The starting design is an antibody Fv whose heavy chain (HC) and light chain (LC) sit against strands and loops of a bacterial lipoyl-binding domain-containing protein. All structures and binding effects described here are predictions, not measurements.

Target sequence: MPNTVIKMPQLGESVAEGTIGRWLKKPGDRVERDEPLVEIQTDKVNAEVPSPVAGILQQILLPEGTTASVKTDMAIIGDESPDAASPPSASDAPGAQGPEGTTSQRTPLRRRR

Starting design: VH: DVQLKQSGPGLVQPSQSLSITCTVSGFSLTNSGIHWVRQSPGKGLEWLGVILSGGETHYNAAFISRLTISKDNSKSQVFFKMNSLQANDTGIYYCGRQAFGIGLDYWGQGTSVTVSS VL: DIQMTQTTSSLSASLGDRVTISCRASQDIRSYLNWYQQKPDGTVKLLIYYASRLASGVPSRFSGSGSGTDYSLTISNLEQEDIATYFCQQGHQFPLTFGGGTKLEIK

A model of the two together, with the target as the first chain:
């Protein structure tokens, strides 16, 4: 399944931003559909944001205490353990592609010896 | 394979602007944020800012008045521009891919910047 | 801002040794603590994230521990390739901040 991006929700008609209060899951954790991921604080209400999908919490994109506007990306849920996951769940590197869109050939890794 | 390749000038005159391009491959900028960090003898490693996958930026307050980070997702490029450089801005500037608990799992090769007097 | 302190700036050890590098935060960072290895040529690699999780491709002789304000990186069975400077970094809040580094040399 493709990764799912979790965005800062609109928690009220006049609410334009929220603050990350506390992450309730950590990178590498399995989450279930509707399982709470994060507490969001606003000047009107506080709320927990659930996962819309089952999967692995791959990334947290906003640290606790960060204020961000509605629709800011907060987390990524996917099928696999994070790229830097603990053994034995280490994943392959992302596929060997050049940049999308105005694409050029992928540049080889620089070597140092 | 994930790579971040940096380009930009290595020698900058005082009060001039520094521009560095970070070109990424092996992943999409729509899926990952890109951080900027510099390393200098006087200050060690300093976080400068980030552009997130959705395009939102966060800056270190010490640099916010003179730093702009932007990107072009279709070209897989992130742009770093810092104005009004002085001698104490001399150092090595890195871009890095955001991953895992707000860390940088892959780093660019670094851009050595000297601000000459 | 959260200060990160590595009180040992350099460390000398023998091949095969077990080495522990300490990192202290000025406030609770809730295990949002990463460790990096910087080789002498300047290349930087993530070793440990979230205090104790091993990054992909990192040898199992590296391990991390700690919570709250006190964190450690341990290298068991030290090898020649481990000559590097090691940095801790907190990911708890912006601005991200780094320790001053601990340079490891093999004697």
């Amino acid at each position: 399944m493709p990764n799912t991006v979790i965005k800062m929700p609109q928690l009220g008609e006049s609410v334009a931003e929220g603050t990350i209060g506390r992450w309730l899951k950590k990178p590498g954790d399995r989450v279930e559909r509707d399982e709470p991921l994060v507490e969001i604080q606003t000047d009107k209400v506080n709320a927990e944001v659930p996962s819309p999908v089952a999967g692995i919490l791959q990334q947290i994109l906003l640290p606790e205490g960060t204020t961000a506007s509605v629709k800011t990306d907060m987390a990524i849920i996917g099928d696999e353990s994070p790229d830097a996951a603990s053994p034995p769940s280490a994943s392959d590197a992302p596929g060997a592609q050049g940049p999308e869109g105005t694409t050029s050939q992928r540049t080889p890794l620089r070597r140092r010896r | 394979d994930v790579q971040l390749k940096q380009s930009g000038p290595g020698l900058v005159q005082p009060s001039q602007s520094l521009s560095i391009t970070c070109t990424v491959s092996g992943f999409s900028l729509t899926n990952s944020g890109i951080h900027w960090v510099r390393q200098s003898p006087g200050k060690g490693l300093e976080w400068l800012g980030v552009i997130l996958s959705g395009g939102e930026t966060h800056y270190n307050a010490a640099f916010i008045s003179r730093l702009t980070i932007s990107k072009d997702n279709s070209k897989s490029q992130v742009f770093f521009k810092m104005n009004s450089l002085q001698a104490n801005d001399t150092g090595i500037y890195y871009c890095g891919r955001q991953a895992f608990g707000i860390g940088l799992d892959y780093w660019g090769q670094g851009t050595s910047v000297t601000v000459s007097s | 801002d959260i200060q990160m302190t590595q009180t040992t700036s350099s460390l000398s050890a023998s091949l095969g040794d077990r080495v522990t590098i300490s990192c202290r935060a000025s406030q609770d960072i809730r295990s949002y603590l990463n460790w990096y290895q910087q080789k002498p040529d300047g290349t930087v690699k993530l070793l440990i994230y979230y205090a104790s999780r091993l990054a992909s491709g990192v040898p199992s002789r590296f391990s991390g521990s700690g919570s709250g304000t006190d964190y450690s990186l341990t290298i068991s069975n030290l090898e020649q390739e481990d000559i590097a400077t090691y940095f801790c970094q907190q990911g708890h809040q912006f601005p991200l901040t780094f320790g001053g580094g601990t340079k490891l040399e093999i004697k």

Numbering is sequential along each chain. Binder residues carry HC or LC; all others belong to the target.

HC Ile102 lies across Ile60, Leu61, Leu62 and Pro63, a hydrophobic stretch also touched by LC Tyr32 and LC Phe94. Around it, HC Ser53 hydrogen-bonds to Asp73 and HC Glu56 to Thr72, while LC Arg30 forms a salt bridge with Glu64.

## Mutant 1

Q: What follows from changing HC serine 53 to threonine and LC tyrosine 32 to phenylalanine?

A: The pair is predicted to improve binding greatly, and this becomes the current lead. Threonine keeps the Asp73 hydrogen bond while adding a methyl group, and the ring, minus its hydroxyl, still rests on Ile60. The pose shifts, adding HC hydrogen bonds to Gln59 and the Ile60 backbone. These may explain the gain, though neither change can be credited alone.

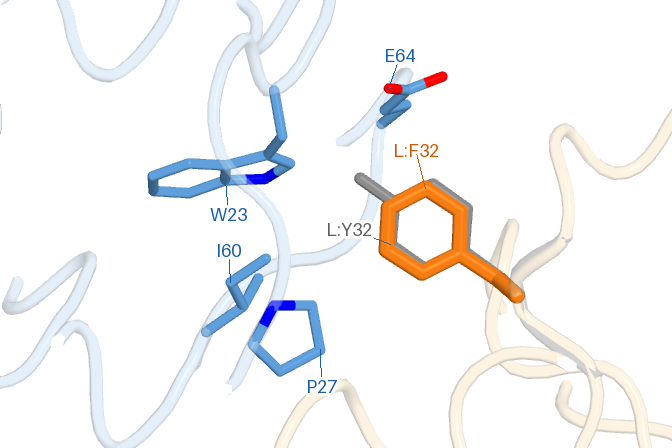
LC tyrosine 32 (old, gray) to phenylalanine (new, orange), with target Trp23, Pro27, Ile60 and Glu64 in blue. Here and below, any dashes link polar atoms that lie close in one sampled model; only those that persist from model to model count as bonds in the text.

## Mutant 2

Q: How does HC glycine 54 to asparagine fare?

A: It is predicted to impair binding. Glycine only grazes Asp73, whereas asparagine touches and hydrogen-bonds to Thr72. However, the binder shifts, breaking the bonds from HC Asn31 to Gln59 and HC Gln98 to Ile60, which may outweigh the new contact.

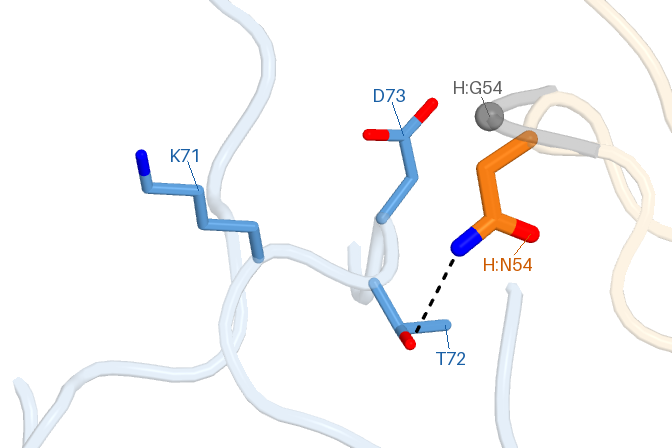
HC glycine 54 to asparagine, with Lys71, Thr72 and Asp73.

## Mutant 3

Q: What about HC alanine 99 to serine with HC phenylalanine 100 to asparagine?

A: Binding is predicted to improve, and both changes carry forward. HC Ser99, like alanine, only brushes Gln59. HC Asn100 gives up the ring's contact with Pro82 but nestles against Pro27, Gln58 and Gln59, bonding to the backbone of Leu57 and Gln58 as well as Ile60. An amide plausibly suits this accessible backbone.

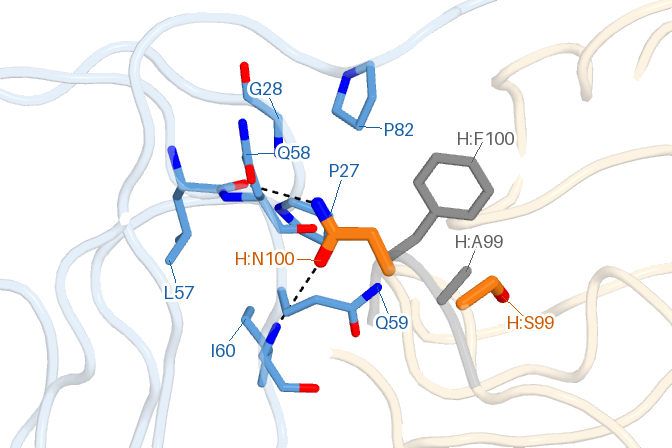
HC alanine 99 to serine and phenylalanine 100 to asparagine, with Pro27 and Leu57 through Ile60.

## Mutant 4

Q: What comes of LC arginine 53 to asparagine plus LC phenylalanine 94 to tyrosine?

A: This mutant is predicted to impair binding sharply. The shorter asparagine escapes a like charge at Lys26 but loses arginine's bond to the Pro27 backbone. Tyrosine keeps the contacts with Pro63 and Thr66. HC bonds to Asp73 and Leu57 also break as the pose moves, so the cost may be spread out.

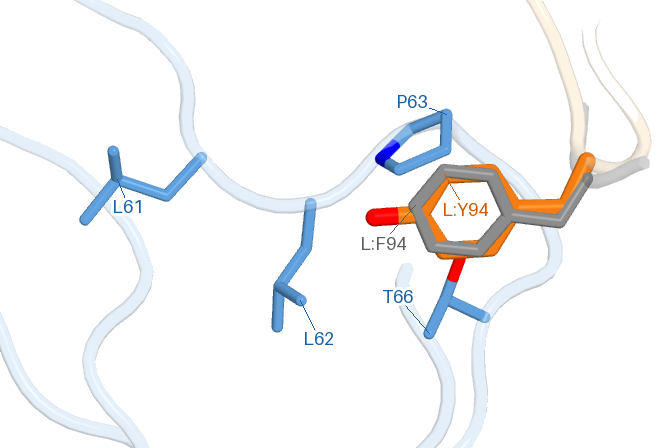
LC phenylalanine 94 to tyrosine, with Pro63 and Thr66.

## Mutant 5

Q: What does HC glycine 33 to phenylalanine do?

A: It is predicted to improve binding and joins the current lead. Glycine has no stable contact, while the ring lies against Leu61 and Leu62 in a different pose. Covering these nonpolar side chains probably supplies the gain.

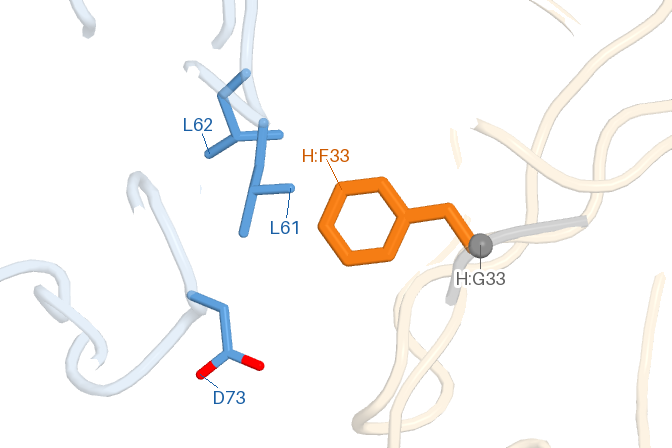
HC glycine 33 to phenylalanine, with Leu61, Leu62 and Asp73.

## Mutant 6

Q: And LC phenylalanine 32 to asparagine?

A: The change is predicted to impair binding severely. The ring covers Pro27 and Ile60, while the small amide holds neither, suggesting a need for nonpolar bulk. Although LC His92 gains a bond to Glu64, HC Thr53 loses Asp73 and HC Ile102 leaves Ile60.

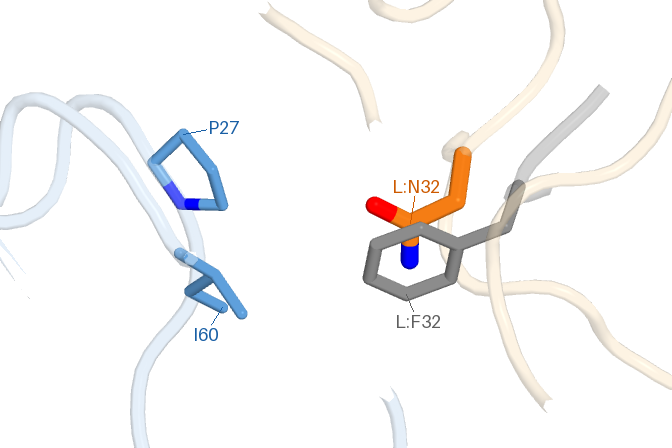
LC phenylalanine 32 to asparagine, with Pro27 and Ile60.

## Mutant 7

Q: How do HC glutamate 56 to serine and HC glutamine 98 to leucine fare?

A: Together they are predicted to impair binding greatly. Glutamate hydrogen-bonds to Ser69 and Thr72, whereas serine scarcely reaches the target. Leucine touches Leu61, but its side chain cannot replace glutamine's bond to that backbone. The pose changes, and either loss could matter.

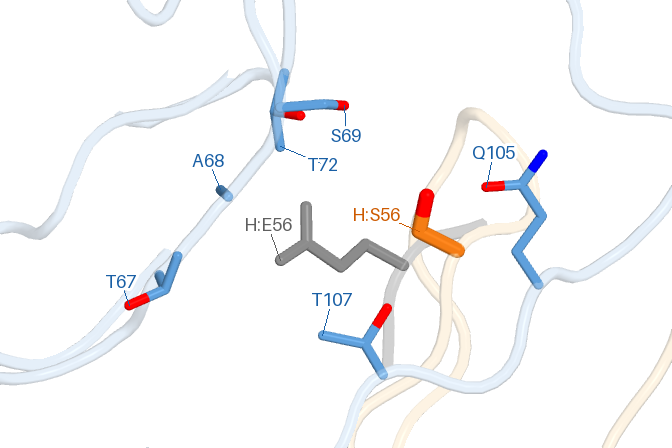
HC glutamate 56 to serine, with Ser69 and Thr72.

## Mutant 8

Q: What happens with HC glutamate 56 to aspartate and HC asparagine 100 to tyrosine?

A: The combination is predicted to impair binding strongly. Aspartate keeps the charge but only skims Ser69 and Thr72, hinting that reach matters. In the altered pose, tyrosine leans on Gln58 and Gln59 without asparagine's bond to the Gln58 backbone.

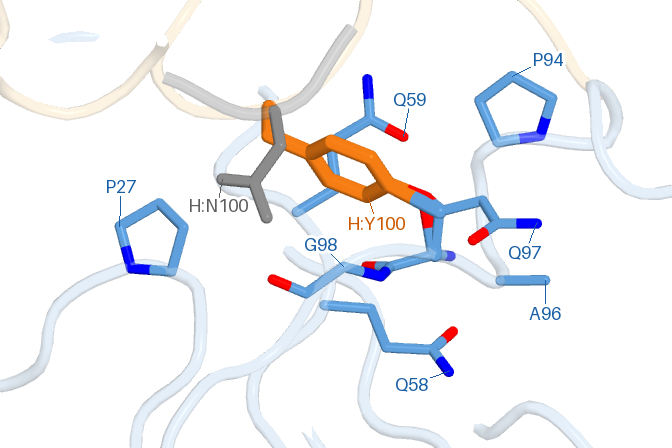
HC asparagine 100 to tyrosine, with Pro27, Gln58 and Gln59.

## Mutant 9

Q: What about HC glycine 26 to serine with HC threonine 53 to isoleucine?

A: A large impairment of binding is predicted. HC position 26 makes no lasting contact either way. Isoleucine is branched like threonine but lacks its hydroxyl, and the lost Asp73 hydrogen bond is a plausible cause.

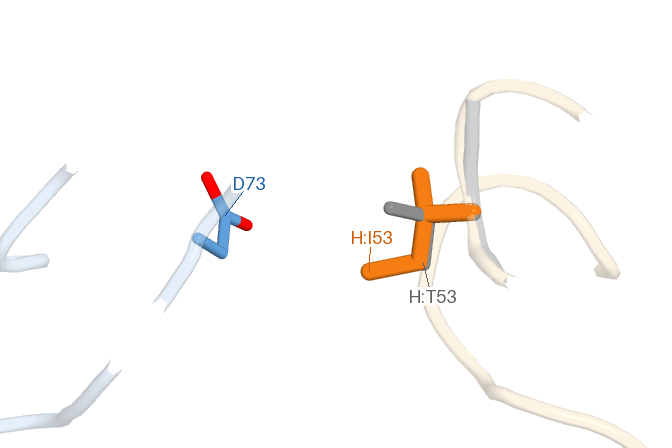
HC threonine 53 to isoleucine, with Asp73.

## Mutant 10

Q: What results from HC glutamate 56 to arginine and LC leucine 54 to methionine?

A: They are predicted to impair binding greatly. Arginine trades the Ser69 and Thr72 bonds for a Glu17 salt bridge and contacts with Thr67 and Ala68, while HC Thr53 loses Asp73. The new contacts apparently fail to compensate. Neither residue at LC position 54 engages the target.

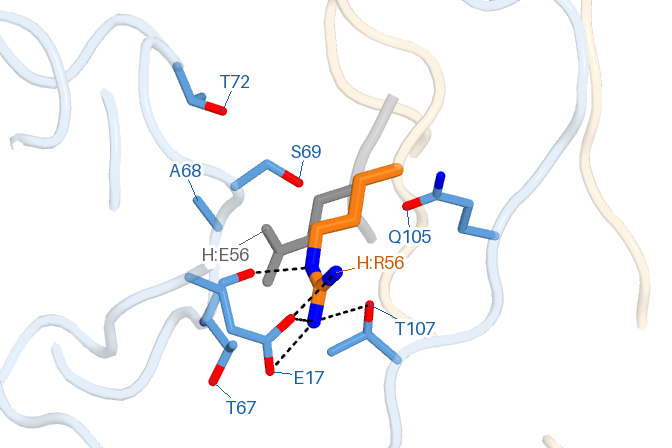
HC glutamate 56 to arginine, with Glu17, Thr67, Ser69 and Thr72.

## Mutant 11

Q: How about LC phenylalanine 32 to tyrosine plus LC phenylalanine 94 to leucine?

A: This is predicted to impair binding severely. The mutant cannot be placed reliably, so its contacts are unknown. Restoring a hydroxyl near Pro27 and Ile60, or removing the ring over Pro63 and Thr66, might disturb nonpolar packing.

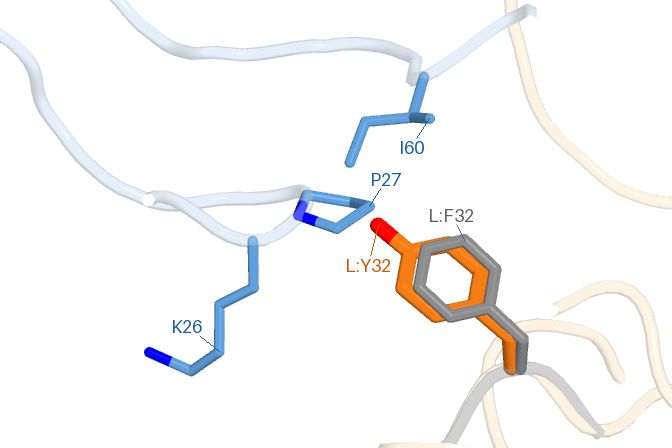
LC phenylalanine 32 to tyrosine, overlaid on the current lead's pose with Pro27 and Ile60.

## Mutant 12

Q: What do HC glycine 26 to aspartate and HC phenylalanine 33 to serine do?

A: They are predicted to impair binding sharply. Serine loses the ring's hold on Leu61 and Leu62, and the binder sits differently. That loss probably contributes, though the aspartate, which like glycine stays off the target, could act indirectly.

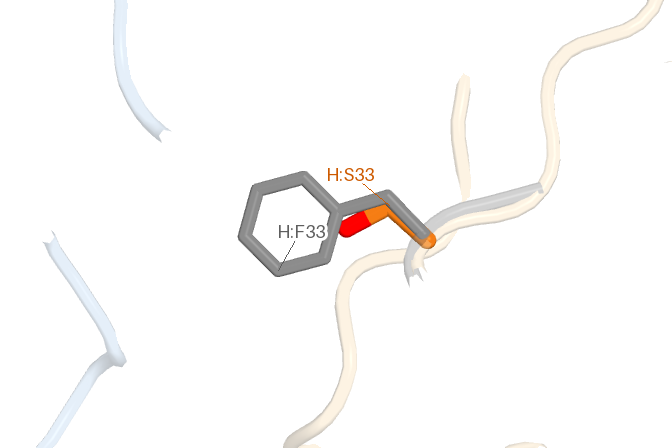
HC phenylalanine 33 to serine, with no target residue near enough to draw.

## Mutant 13

Q: And HC tyrosine 59 to phenylalanine with HC isoleucine 102 to lysine?

A: The pair is predicted to impair binding greatly, and no dependable pose emerges. In the current lead, HC Tyr59 has no stable contact, while HC Ile102 rests on Ile60 and Pro63. A charge on that nonpolar patch is probably costly.

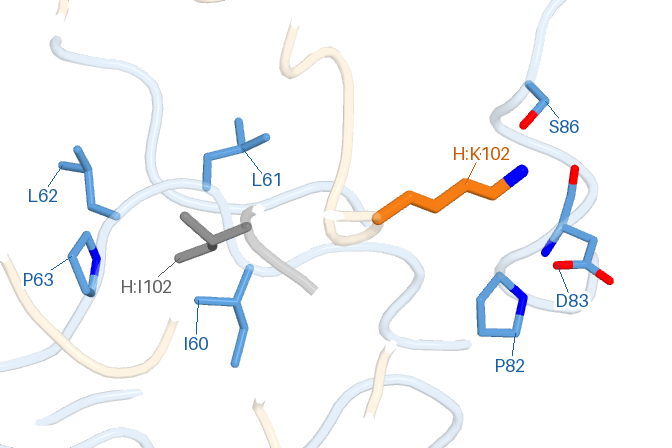
HC isoleucine 102 to lysine, overlaid on the current lead's pose with Ile60 through Pro63.

## Mutant 14

Q: What follows from LC arginine 30 to lysine and LC phenylalanine 94 to serine?

A: Predicted binding is heavily impaired, and the pose is uncertain. Arginine engages both Glu64 and the Trp23 backbone, which lysine's single amine may not manage. Serine is probably too small to replace the ring on Pro63 and Thr66.

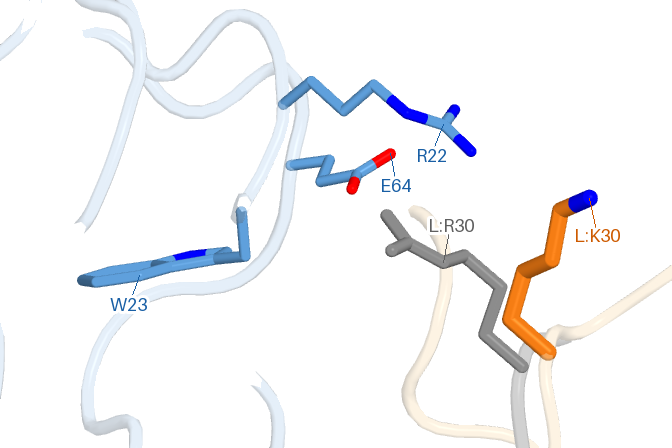
LC arginine 30 to lysine, overlaid on the current lead's pose with Arg22, Trp23 and Glu64.

## Mutant 15

Q: How do HC phenylalanine 33 to leucine and LC histidine 92 to tyrosine fare?

A: They are predicted to impair binding. Tyrosine keeps histidine's Glu64 contacts and adds a hydrogen bond. Leucine, however, only grazes Leu61 where the ring also covers Leu62, and HC Ile102 slips off Ile60. The lost packing seems to outweigh the added bond.

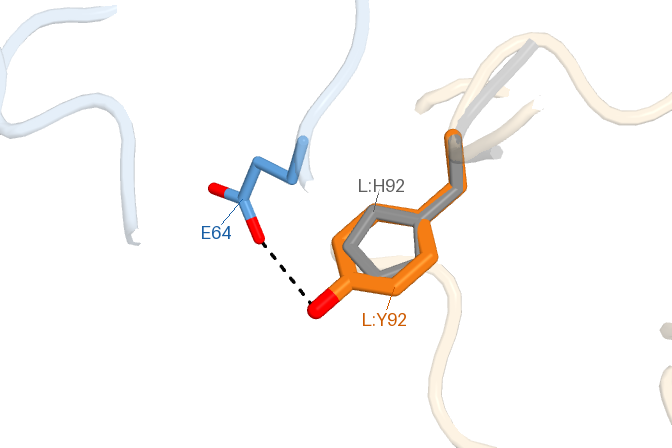
LC histidine 92 to tyrosine, with Glu64.

## Mutant 16

Q: What comes of HC asparagine 100 to phenylalanine plus HC isoleucine 102 to tyrosine?

A: The changes are predicted to impair binding strongly. With no trustworthy pose, explanations are tentative. Phenylalanine has no amide to offer the Gln58 backbone, and tyrosine may crowd isoleucine's place on Ile60 and Pro63.

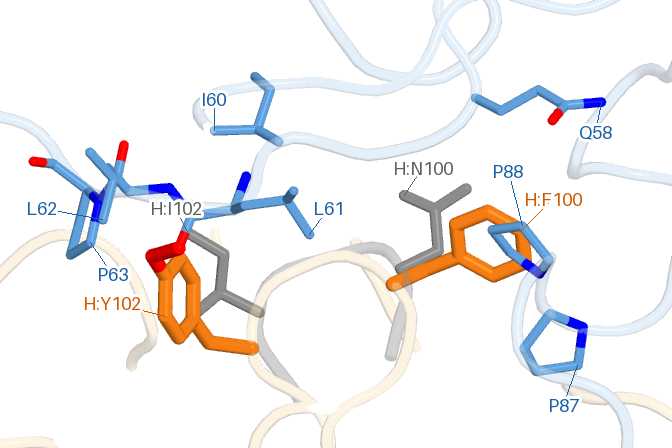
HC asparagine 100 to phenylalanine and isoleucine 102 to tyrosine, with Gln58, Ile60 and Pro63.

## Mutant 17

Q: What about HC phenylalanine 33 to glutamate with HC glutamate 56 to leucine?

A: This mutant is predicted to impair binding greatly, and its placement is unresolved. Both sites seem mismatched: glutamate would bring charge to Leu61 and Leu62, while leucine's side chain cannot hydrogen-bond to Ser69 or Thr72.

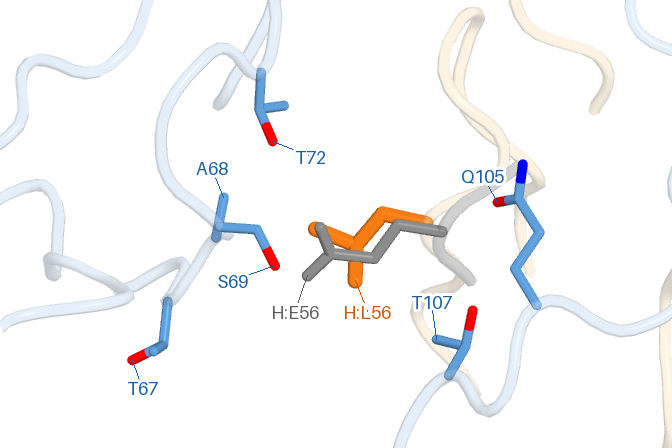
HC glutamate 56 to leucine, overlaid on the current lead's pose with Ser69 and Thr72.

## What the target wants

Mutant 5 is the best design overall and is predicted to bind far better than the start. It carries HC Phe33, HC Thr53, HC Ser99, HC Asn100 and LC Phe32.

Final design: VH: DVQLKQSGPGLVQPSQSLSITCTVSGFSLTNSFIHWVRQSPGKGLEWLGVILTGGETHYNAAFISRLTISKDNSKSQVFFKMNSLQANDTGIYYCGRQSNGIGLDYWGQGTSVTVSS VL: DIQMTQTTSSLSASLGDRVTISCRASQDIRSFLNWYQQKPDGTVKLLIYYASRLASGVPSRFSGSGSGTDYSLTISNLEQEDIATYFCQQGHQFPLTFGGGTKLEIK

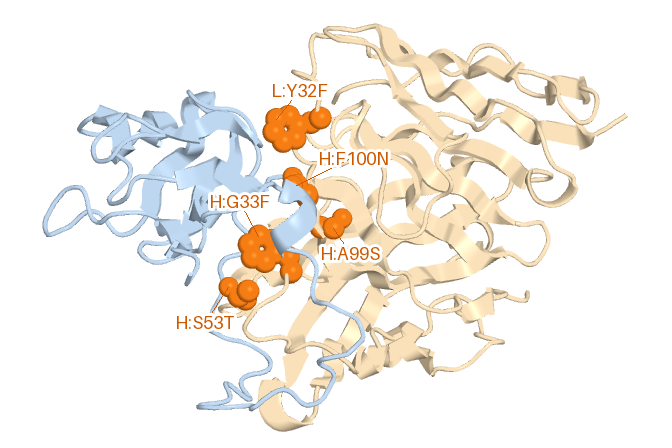
The final complex, with the target pale blue, the binder pale orange and changed side chains as orange spheres.

The predictions favor nonpolar cover from Ile60 to Pro63. Single changes give the clearest evidence, supporting rings at HC position 33, over Leu61 and Leu62, and LC position 32, over Pro27 and Ile60. HC Ile102 and LC Phe94 extend that cover.

Around this patch, they favor polar groups with suitable reach, although the evidence comes from paired changes: HC Thr53 for Asp73, HC Glu56 for Ser69 and Thr72, and the amides of HC Gln98 and HC Asn100 for the target backbone. LC Arg30 reaches Glu64, and LC Arg53 the Pro27 backbone.

The predictions disfavor small polar or charged residues on the hydrophobic patch, shortening or removing the surrounding hydrogen-bonding groups, and asparagine in place of HC Gly54. An added hydrogen bond or salt bridge appears to offer little when established contacts are lost along the way.